# Substitutions in an Antibody Fv Against a Family 4 Glycosyltransferase

## Target, site and starting design

The target was a glycosyltransferase family 4 protein from Rhodobacterales; the sequence used may represent one domain of it. Enzymes of this family transfer sugars from activated donors to acceptor molecules.

Target sequence: ETALKLMSVGRLVEKTGFDRLIAAMALLPQDLDWHWTHIGGGGLSDLLQDMAEDAGIAQRITWRGACDQPEVIAAMRASDLFVLPSRVAADGDRDGLPNVLMEAASQLLPILSTPVSAIPEFIDSGTHGLLSKDDPKALAEAILSLAHNPKMAQDMAEAALLRLRRDFGMDPGIAQLVTRLDTMLQGS

The binder was an antibody Fv, a heavy chain paired with a light chain.

Starting design: VH: EVQLVESGGGLVQPKGSLKLSCAASGFFFDIYSMNWVRQAPGKGLEWVARIEPESDDYATYYADSVKDRFTISRDDSQSMLYLQMNNLKTEDTAMYYCVREFLGREGEELVTFFSYWGQGTLVTVSA VL: DIQMTQSTSSLSASLGDRVTISCRASQDISKYLNWYQQKPDGTVKVLIYYASNLKSGVPSRFSGSGSGTDYSLTISNLEQEDIATYFCQQTYSLPPTFGGGTKLEIK

A model of the two together, with the target as the first chain:
Amino acid sequence: ETALKLMSVGRLVEKTGFDRLIAAMALLPQDLDWHWTHIGGGGLSDLLQDMAEDAGIAQRITWRGACDQPEVIAAMRASDLFVLPSRVAADGDRDGLPNVLMEAASQLLPILSTPVSAIPEFIDSGTHGLLSKDDPKALAEAILSLAHNPKMAQDMAEAALLRLRRDFGMDPGIAQLVTRLDTMLQGS
Amino acid sequence: EVQLVESGGGLVQPKGSLKLSCAASGFFFDIYSMNWVRQAPGKGLEWVARIEPESDDYATYYADSVKDRFTISRDDSQSMLYLQMNNLKTEDTAMYYCVREFLGREGEELVTFFSYWGQGTLVTVSA
Amino acid sequence: DIQMTQSTSSLSASLGDRVTISCRASQDISKYLNWYQQKPDGTVKVLIYYASNLKSGVPSRFSGSGSGTDYSLTISNLEQEDIATYFCQQTYSLPPTFGGGTKLEIK
């Protein structure tokens, strides 16, 4: 009954792969109800929005621009799937790349990403999330798999949170997010 | 704005060679299948060749009329599409269009159409 | 190869008329049929894809229909800017093939 709510966070540059994600979303079945919210801006914002218009999906995407961390966390809590379609050797700048995955895991948000850079050090595909090739057809297949298997998606999100807790001594900011999530769940 | 600008056309003798180029801008070139389509003077449209993106291993396909004589290629870092034409024949005389292919879905089926066309470059093969 | 036949090579009609352009495939192409418009200056754009889907930005006076081997493009309320040659194209199998075109003139 409810739409699949995807979200992503990242700068809009050639190497972060959001053009691949737009192309993937255009391959999804028309009867799948979804909405995609992107947080982050950049010089390619107009070009990516033009691509979405050309693909006929622009009205299903919300471009929010830059947001502070509390706003990002709130958006993650309102979403069903986090997508980070990073590309190999495409990004010498990893602005928030490991942190945004850990933020999604801290909020029990299922993760779809790619097997680039340090991502496989945190995500074992099939266990903590899915790692797909960065081509549009592979991304679309992964999104459909997660959309049609919400139990699997939630199990992977729980495994990712467990892994984050065991390794959280590496990042005190992430430790705070996990602690606050635990407090909210116990206080409910 | 999407732009496809062809160049390299001209007059060439039979059995000669020519290389066409297409400069692409205004879109993310490296994820689209790209095509050449030609139109002989006073005639209809004829598909010539296709090259897939890297995700499909740059697979190439050719019309039987040009197979083994023409080679389609692309340079994604420069957003360029090429058509190397060898052993040219008078029937290769045509306006050559650079064409971007759109891939989408209708129900369970993948569908394609040629979403943007350049203005073309004229190739004349004459003795 | 699948042959696409547009039996009418030229049409003449008046402004405001309703015009139908036919396209026939040599075999069933399961609605994998597109329509393109080529203006007199040579510019080409897609109007209709998958037999009946109107491309974004194309005026609603254009419509497509058909199935199997028989397809048509209809232009209602013909306008001066519709002077063009119209091509159908199948994408059911390689090579993608085009009809011979139908040139539309307005009197």

Binder residues carry the prefix H: or L:, while residues without a prefix belong to the target. Numbering runs sequentially along each chain and does not follow an antibody scheme.

The site combined helical and loop segments. Its helices supplied a greasy patch that included L47, L48 and M51, flanked by the charged residues D19, R20 and D54. Nearby loops contributed L27, L28, P29 and Q30, and a separate segment added D135, P136 and K137. The starting design met this surface mainly through its heavy chain.

All structures, and every gain, loss or absence of change reported here, are computational estimates, not measurements. Each variant was compared with the best design so far.

## 1. H:I31->L

The first substitution lay in CDR-H1, where H:I31 packed against R20 and M51. After H:I31->L, the affinity for the target was predicted to be higher. The leucine kept both contacts and also packed against D19 and P136. Leucine is as greasy as isoleucine but branches differently, which may have let it cover more of the surface. The substitution was carried forward.

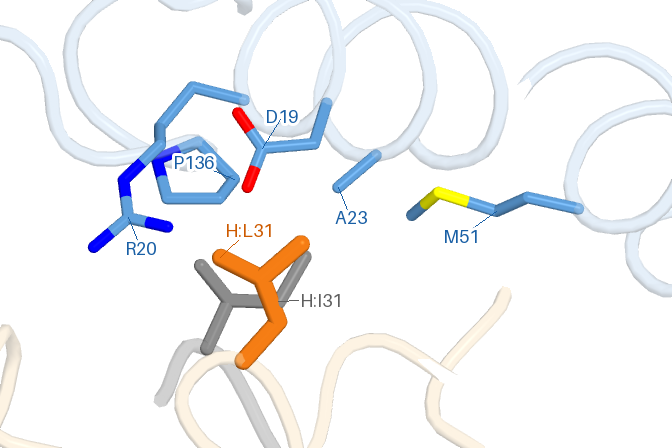
Close-up of H:I31->L, with the old side chain in gray, the new one in orange and target residues D19, R20, A23, M51 and P136 in blue. These views use one predicted model apiece and draw its polar contacts as dashes; some don't hold up in repeat predictions, and the text doesn't count them.

## 2. H:S55->Y with L:K55->R

H:S55, in CDR-H2, packed against D135, and L:K55, in CDR-L2, made only glancing contact with D54. Predicted affinity of the binder for the target following H:S55->Y and L:K55->R, with the best design so far as reference, increased. The tyrosine packed against P136 as well as D135, and the arginine formed a salt bridge with D54 and a hydrogen bond to its backbone. A larger aromatic surface and a better-placed positive charge probably both suited the site, but their shares could not be separated. Both substitutions were retained.

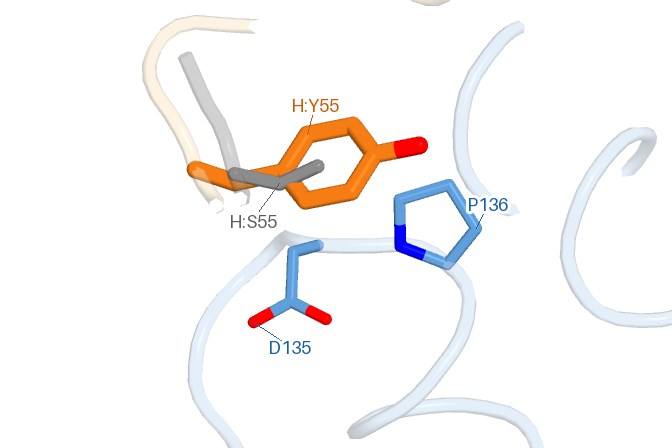
Close-up of H:S55->Y beside target residues D135 and P136.

## 3. H:G26->R with H:E106->P

H:G26, in CDR-H1, only grazed L47, while H:E106, in CDR-H3, formed a hydrogen bond with Q30. What was modeled in this case was H:G26->R together with H:E106->P, and it appeared to enhance binding to the target. The contacts did not explain this prediction: the arginine still only grazed L47, and the proline lost the hydrogen bond to Q30, as did the backbone of H:R105. Proline is conformationally restrictive and may have steadied the loop, though this remains a conjecture. Both substitutions joined the best design so far.

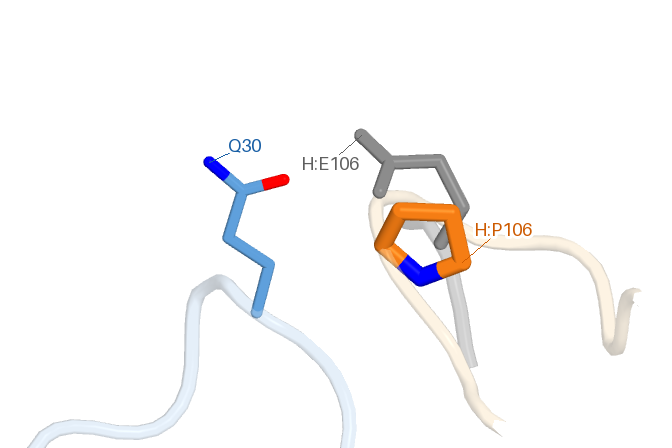
Close-up of H:E106->P beside target residue Q30.

## 4. H:Y55->N with H:P106->L

This variant altered two positions changed earlier. H:Y55 packed against D135 and P136, and H:P106 lay at the edge of Q30. After H:Y55->N and H:P106->L, the affinity for the target was predicted to be much lower. The asparagine kept D135 but lost P136, whereas the leucine touched Q30 as lightly as the proline had. Loss of the aromatic ring is a plausible cause, although a contribution from H:P106->L could not be excluded. Neither substitution was kept.

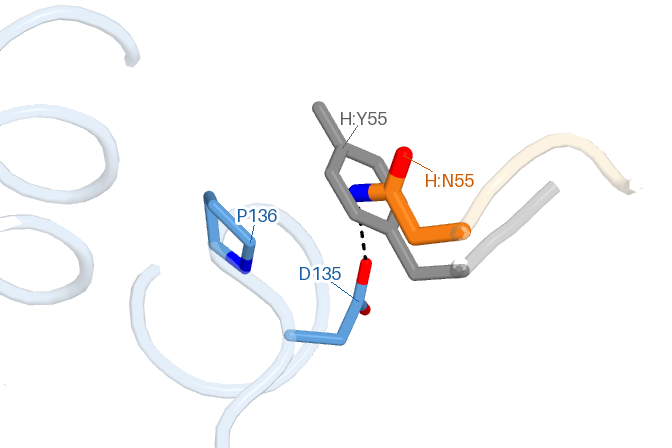
Close-up of H:Y55->N beside target residues D135 and P136.

## 5. H:L110->Y

H:L110, in CDR-H3, made slight contact with L27. Predicted affinity of the binder for the target following H:L110->Y, with the best design so far as reference, was maintained. The tyrosine had no steady contact with the target. Around it, H:Y55 gained packing on K137, H:L103 gained packing on A23, and H:R105 exchanged its side-chain hydrogen bond to the backbone of L27 for a backbone-to-backbone one with A26. The original side chain contributed little contact, which probably explains the tolerance. The best design so far was left unchanged.

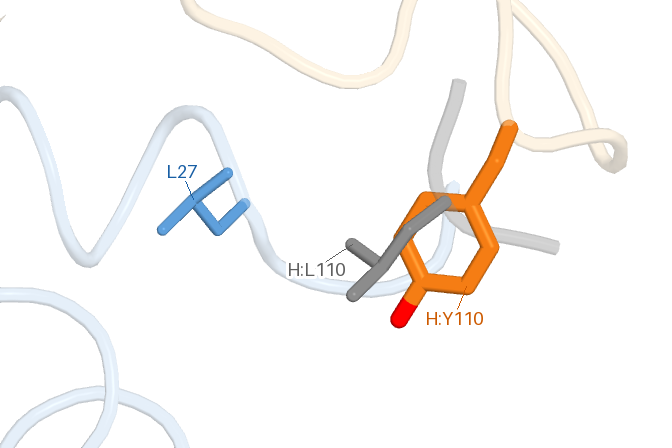
Close-up of H:L110->Y beside target residue L27.

## 6. H:L103->Q with H:R105->L

Both positions belonged to CDR-H3. H:L103 packed against L27; H:R105 packed against L27, L28 and P29, and its side chain formed a hydrogen bond to the backbone of L27. What was modeled in this case was H:L103->Q with H:R105->L, and it appeared to impair binding to the target. The glutamine held no steady contact, and the leucine preserved the packing but not the hydrogen bond. A polar side chain in place of a greasy one, and the loss of a positive charge, could each have contributed. The variant was set aside.

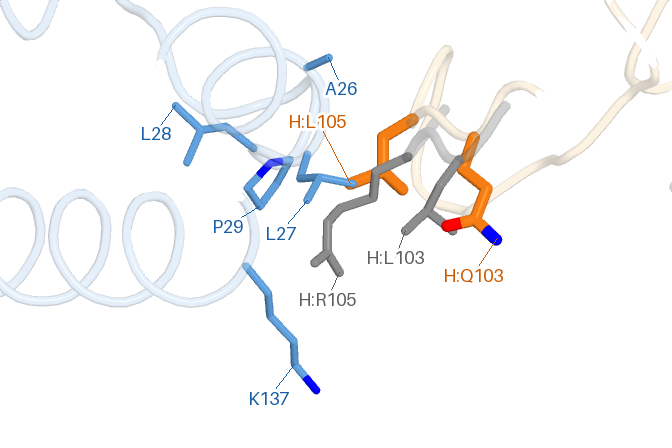
Close-up of H:L103->Q and H:R105->L beside target residues A26, L27, L28, P29 and K137.

## 7. H:R100->G with H:L103->I

H:R100, in CDR-H3, formed a salt bridge with D54, and H:L103 packed against L27. After H:R100->G and H:L103->I, the affinity for the target was predicted to be lower. Neither new residue kept a steady contact. Glycine has no side chain with which to pair with D54, a likely part of the loss, but the isoleucine may also have contributed. The earlier residues were restored.

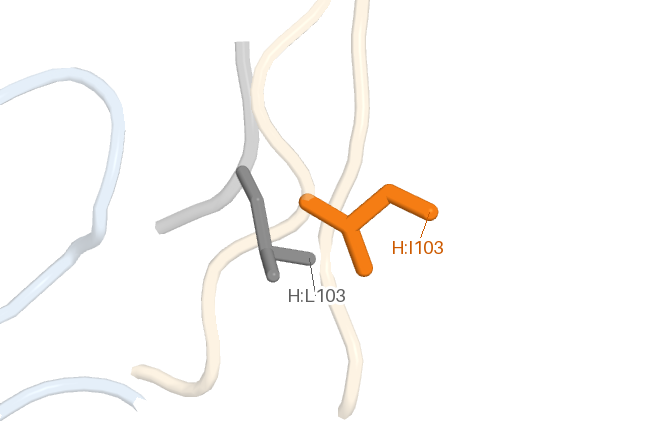
Close-up of H:L103->I, with the old binder laid onto the new pose and no target residue close enough to be drawn.

## 8. H:F102->Y with H:Y116->T

H:F102 packed against A55, and H:Y116 formed a hydrogen bond with D54; both lay in CDR-H3. Predicted affinity of the binder for the target following H:F102->Y and H:Y116->T, with the best design so far as reference, decreased. The new tyrosine still packed against A55, but the threonine had no steady contact. H:L103 gained packing on K137, while H:D56 lost its salt bridge with that residue. The shorter threonine probably could not reach D54, though the pair left the cause unresolved. Neither substitution was adopted.

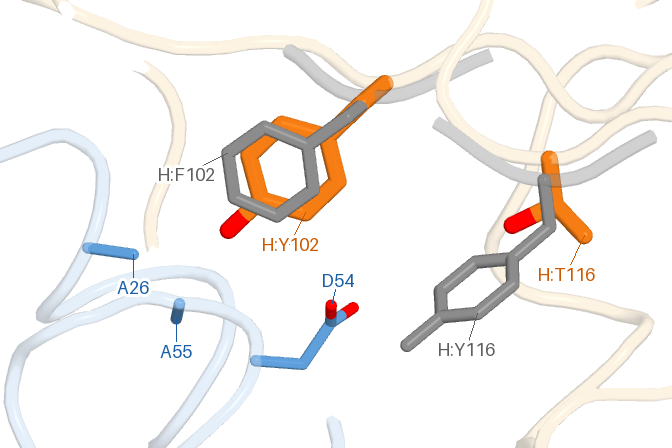
Close-up of H:F102->Y and H:Y116->T beside target residues D54, A55 and A26.

## 9. H:Y55->G with H:F102->I

H:Y55 packed against D135 and P136, and H:F102 against A55. What was modeled in this case was H:Y55->G with H:F102->I, and it appeared to impair binding to the target severely. The binder shifted on the surface. The glycine offered only a backbone hydrogen bond to K137, and the isoleucine merely brushed D54. H:R105 lost its contacts with L27, and H:L103 moved from L27 to A23, while H:P106 came to pack on L27. Removing two aromatic rings may have loosened the arrangement, but neither loss was isolated. The best design so far stood.

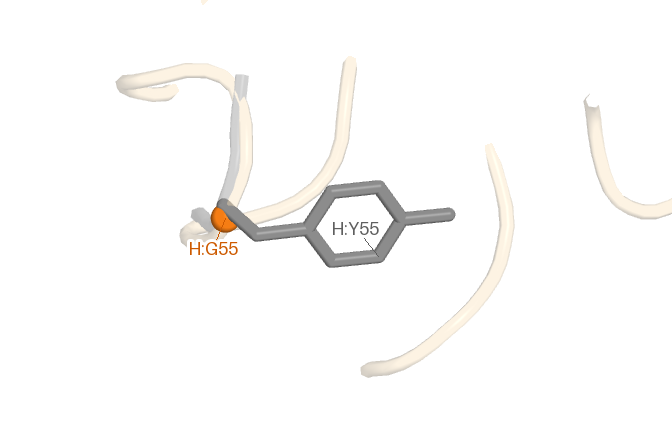
Close-up of H:Y55->G, with the old binder laid onto the new pose and no target residue close enough to be drawn.

## 10. H:F28->L with H:R105->M

H:F28, in CDR-H1, packed against D19, L44, L47, L48 and M51. H:R105 packed against L27, L28 and P29, with a side-chain hydrogen bond to the backbone of L27. After H:F28->L and H:R105->M, the affinity for the target was predicted to be much lower. The modeled placement was too uncertain for new contacts to be read. Leucine is smaller than phenylalanine and not aromatic, and methionine lacks arginine's charge; either change could have mattered. Both were discarded.

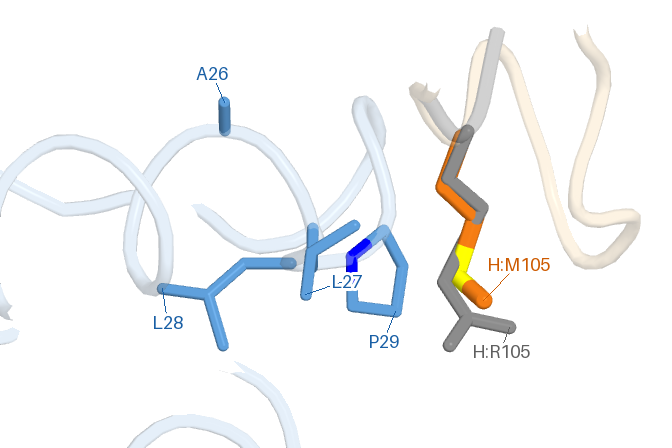
Close-up of H:R105->M beside target residues A26, L27, L28 and P29.

## 11. H:L31->N with H:R105->K

H:L31 packed against D19, R20, M51 and P136, while H:R105 made the contacts with L27, L28 and P29 described above. Predicted affinity of the binder for the target following H:L31->N and H:R105->K, with the best design so far as reference, stayed about the same. The asparagine formed hydrogen bonds with D19 and R20 and still packed on M51; the lysine packed only on L27. The H:D56 salt bridge with K137 and the H:Y116 hydrogen bond to D54 disappeared, while H:D30 gained a backbone hydrogen bond to R20 and H:Y55 packed on R20. New polar contacts may have offset the losses. The variant was not carried forward.

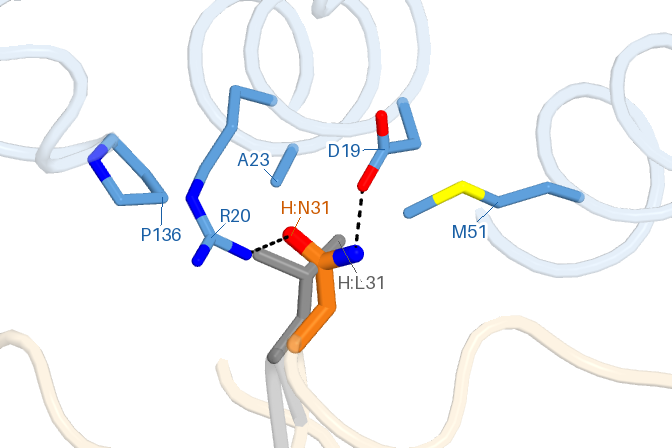
Close-up of H:L31->N beside target residues D19, R20, A23, M51 and P136.

## 12. H:F28->G

Here H:F28, with its packing on D19, L44, L47, L48 and M51, was replaced alone. What was modeled in this case was H:F28->G, and it appeared to impair binding to the target severely. Again, the predicted placement was too unsure to support a reading of contacts. Glycine cannot fill the space of a large aromatic side chain on a greasy patch, which is the likely reason. The phenylalanine was retained.

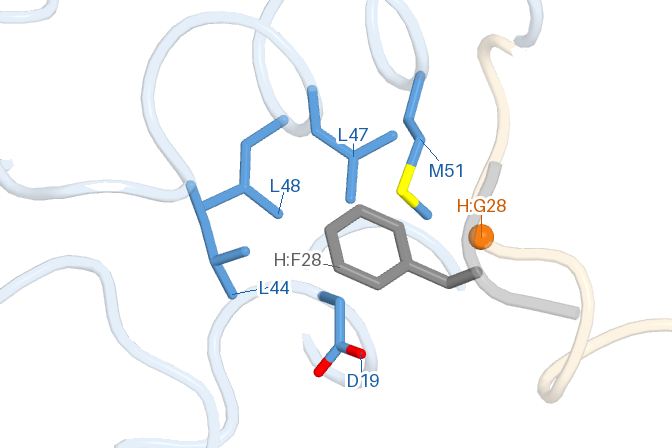
Close-up of H:F28->G beside target residues D19, L44, L47, L48 and M51.

## 13. H:Y32->S with H:G104->V

H:Y32, in CDR-H1, lightly touched M51 and D54, and H:G104, in CDR-H3, lightly touched A26 and L27. After H:Y32->S and H:G104->V, the affinity for the target was predicted to be much lower. The serine had no steady contact, the valine touched the same residues as the glycine, and H:F28 lost its packing on L44. These modest changes did not account for so large a predicted drop. Both substitutions were dropped.

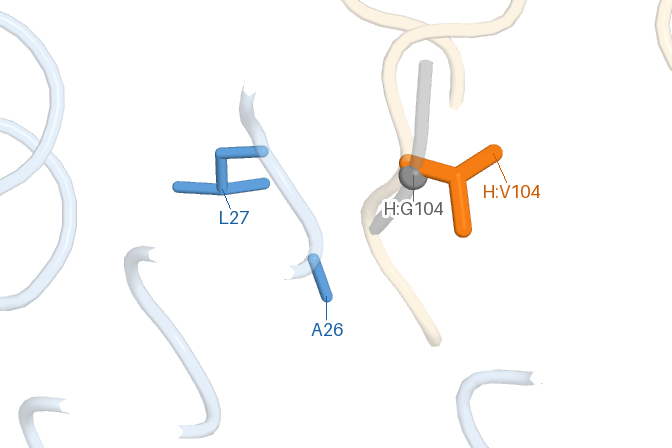
Close-up of H:G104->V beside target residues A26 and L27.

## 14. H:L103->V with H:P106->F

H:L103 packed against L27, and H:P106 sat lightly against Q30. Predicted affinity of the binder for the target following H:L103->V and H:P106->F, with the best design so far as reference, decreased. The valine only skimmed L27, although the phenylalanine packed on Q30. H:R105 gained a backbone-to-backbone hydrogen bond with A26, and H:Y116 lost its hydrogen bond to D54. Valine's shorter side chain may have cost useful packing, but the paired change prevented a firm assignment. The leucine and proline remained.

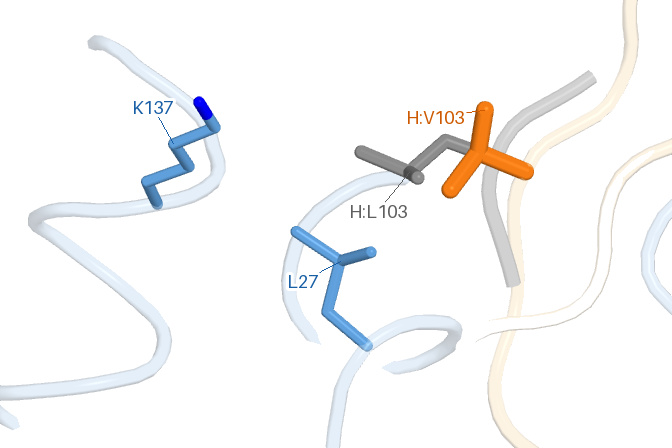
Close-up of H:L103->V beside target residues L27 and K137.

## 15. H:Y55->W with H:Y116->I

H:Y55 packed against D135 and P136, and H:Y116 formed a hydrogen bond with D54. What was modeled in this case was H:Y55->W with H:Y116->I, and it appeared to leave binding to the target essentially unaffected. The tryptophan kept both contacts and added R20, whereas the isoleucine had no steady contact. H:L31 lost P136, and H:D56 lost its salt bridge with K137. The larger aromatic surface may have compensated for these losses. The best design so far was unchanged.

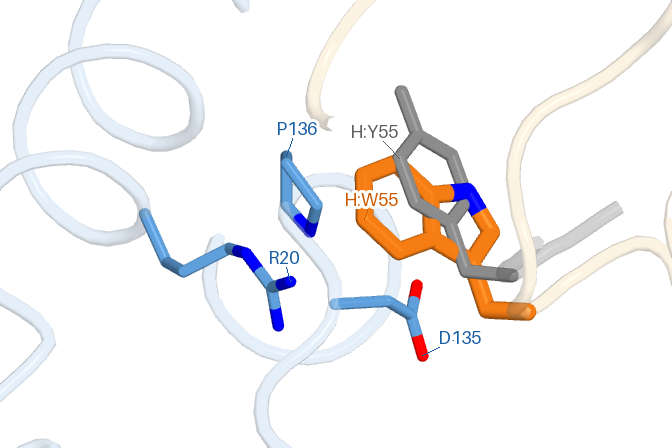
Close-up of H:Y55->W beside target residues R20, D135 and P136.

## 16. H:D30->N with H:T112->S

H:D30, in CDR-H1, formed a salt bridge with R20 despite lying near the like-charged D19. H:T112, in CDR-H3, had no steady contact with the target. After H:D30->N and H:T112->S, the affinity for the target was predicted to be much lower. The asparagine only grazed D19 and R20, the serine remained out of contact, and H:L31 lost P136. Loss of the negative charge that paired with R20 is the likelier explanation, although H:T112->S was not tested separately. Both original residues stayed.

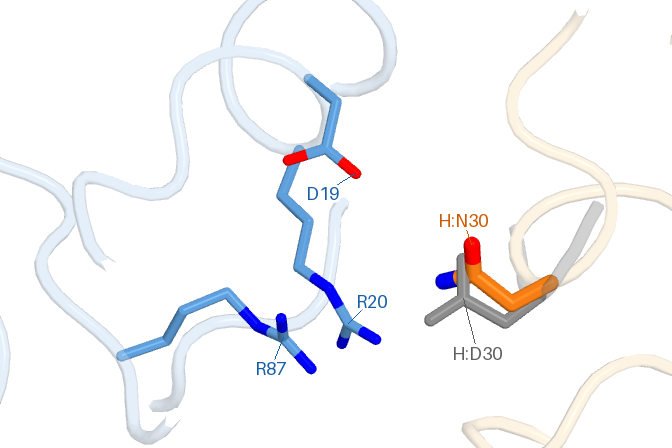
Close-up of H:D30->N beside target residues D19, R20 and R87.

## 17. H:R100->N with H:P106->H

H:R100 held its salt bridge with D54, and H:P106 lay lightly against Q30. Predicted affinity of the binder for the target following H:R100->N and H:P106->H, with the best design so far as reference, decreased sharply. The asparagine made no steady contact, and the histidine touched Q30 no more firmly than the proline had. H:L31 lost D19, H:D56 lost K137, and H:D30 came near the like-charged E14, while H:L103 gained K137. An uncharged asparagine cannot replace arginine's salt bridge, a probable contributor within this pair. Neither substitution was accepted.

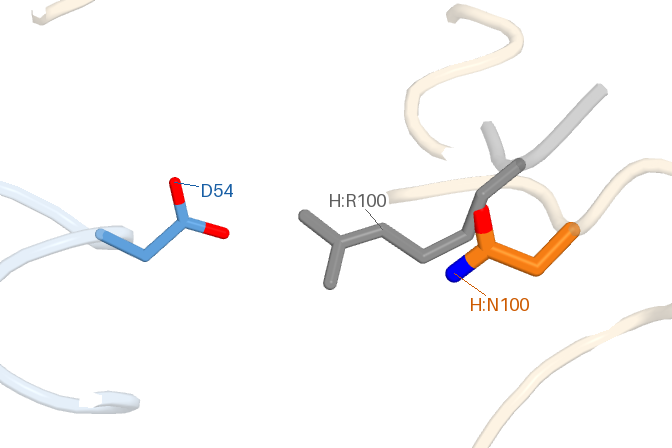
Close-up of H:R100->N beside target residue D54.

## The final design and what this target wants

The overall best was the variant reached with H:G26->R and H:E106->P, which also carried H:I31->L, H:S55->Y and L:K55->R. Its affinity was predicted to be far higher than that of the starting design.

Final design: VH: EVQLVESGGGLVQPKGSLKLSCAASRFFFDLYSMNWVRQAPGKGLEWVARIEPEYDDYATYYADSVKDRFTISRDDSQSMLYLQMNNLKTEDTAMYYCVREFLGRPGEELVTFFSYWGQGTLVTVSA VL: DIQMTQSTSSLSASLGDRVTISCRASQDISKYLNWYQQKPDGTVKVLIYYASNLRSGVPSRFSGSGSGTDYSLTISNLEQEDIATYFCQQTYSLPPTFGGGTKLEIK

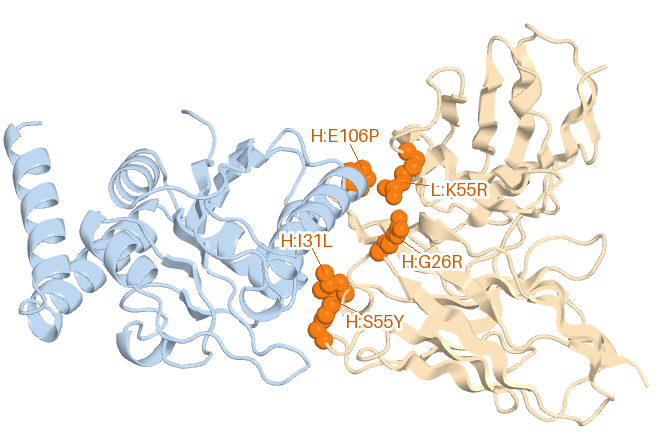
The whole final complex, with the target in pale blue, the binder in pale orange and the side chains that differ from the starting design as orange spheres.

The predictions favored a large aromatic side chain at H:28, against L44, L47, L48 and M51. This was the clearest lesson, since glycine alone brought a large predicted loss. At H:55, tyrosine or tryptophan suited D135 and P136, while both variants with small replacements fell sharply, though always alongside another change. At H:31, leucine was preferred to isoleucine, but asparagine was tolerated when paired with H:R105->K.

Charge also appeared to matter. The predictions favored an acid at H:30 facing R20, and arginine at H:100 and L:55 facing D54, although none of these was tested alone. At H:105, a positive charge seemed advisable near L27: lysine was tolerated, whereas leucine and methionine appeared only in weakened pairs. Leucine remained the preferred choice at H:103, with the same reservation about paired changes.

Proline at H:106 was never bettered, for reasons the contacts did not reveal. By contrast, H:110 tolerated tyrosine. The hydrogen bond from H:Y116 to D54 and the salt bridge from H:D56 to K137 were each lost in variants predicted to bind about equally well, so neither seemed indispensable by itself. The predictions therefore advised against shrinking the aromatic residues at H:28 and H:55 or neutralizing the charges facing R20 and D54.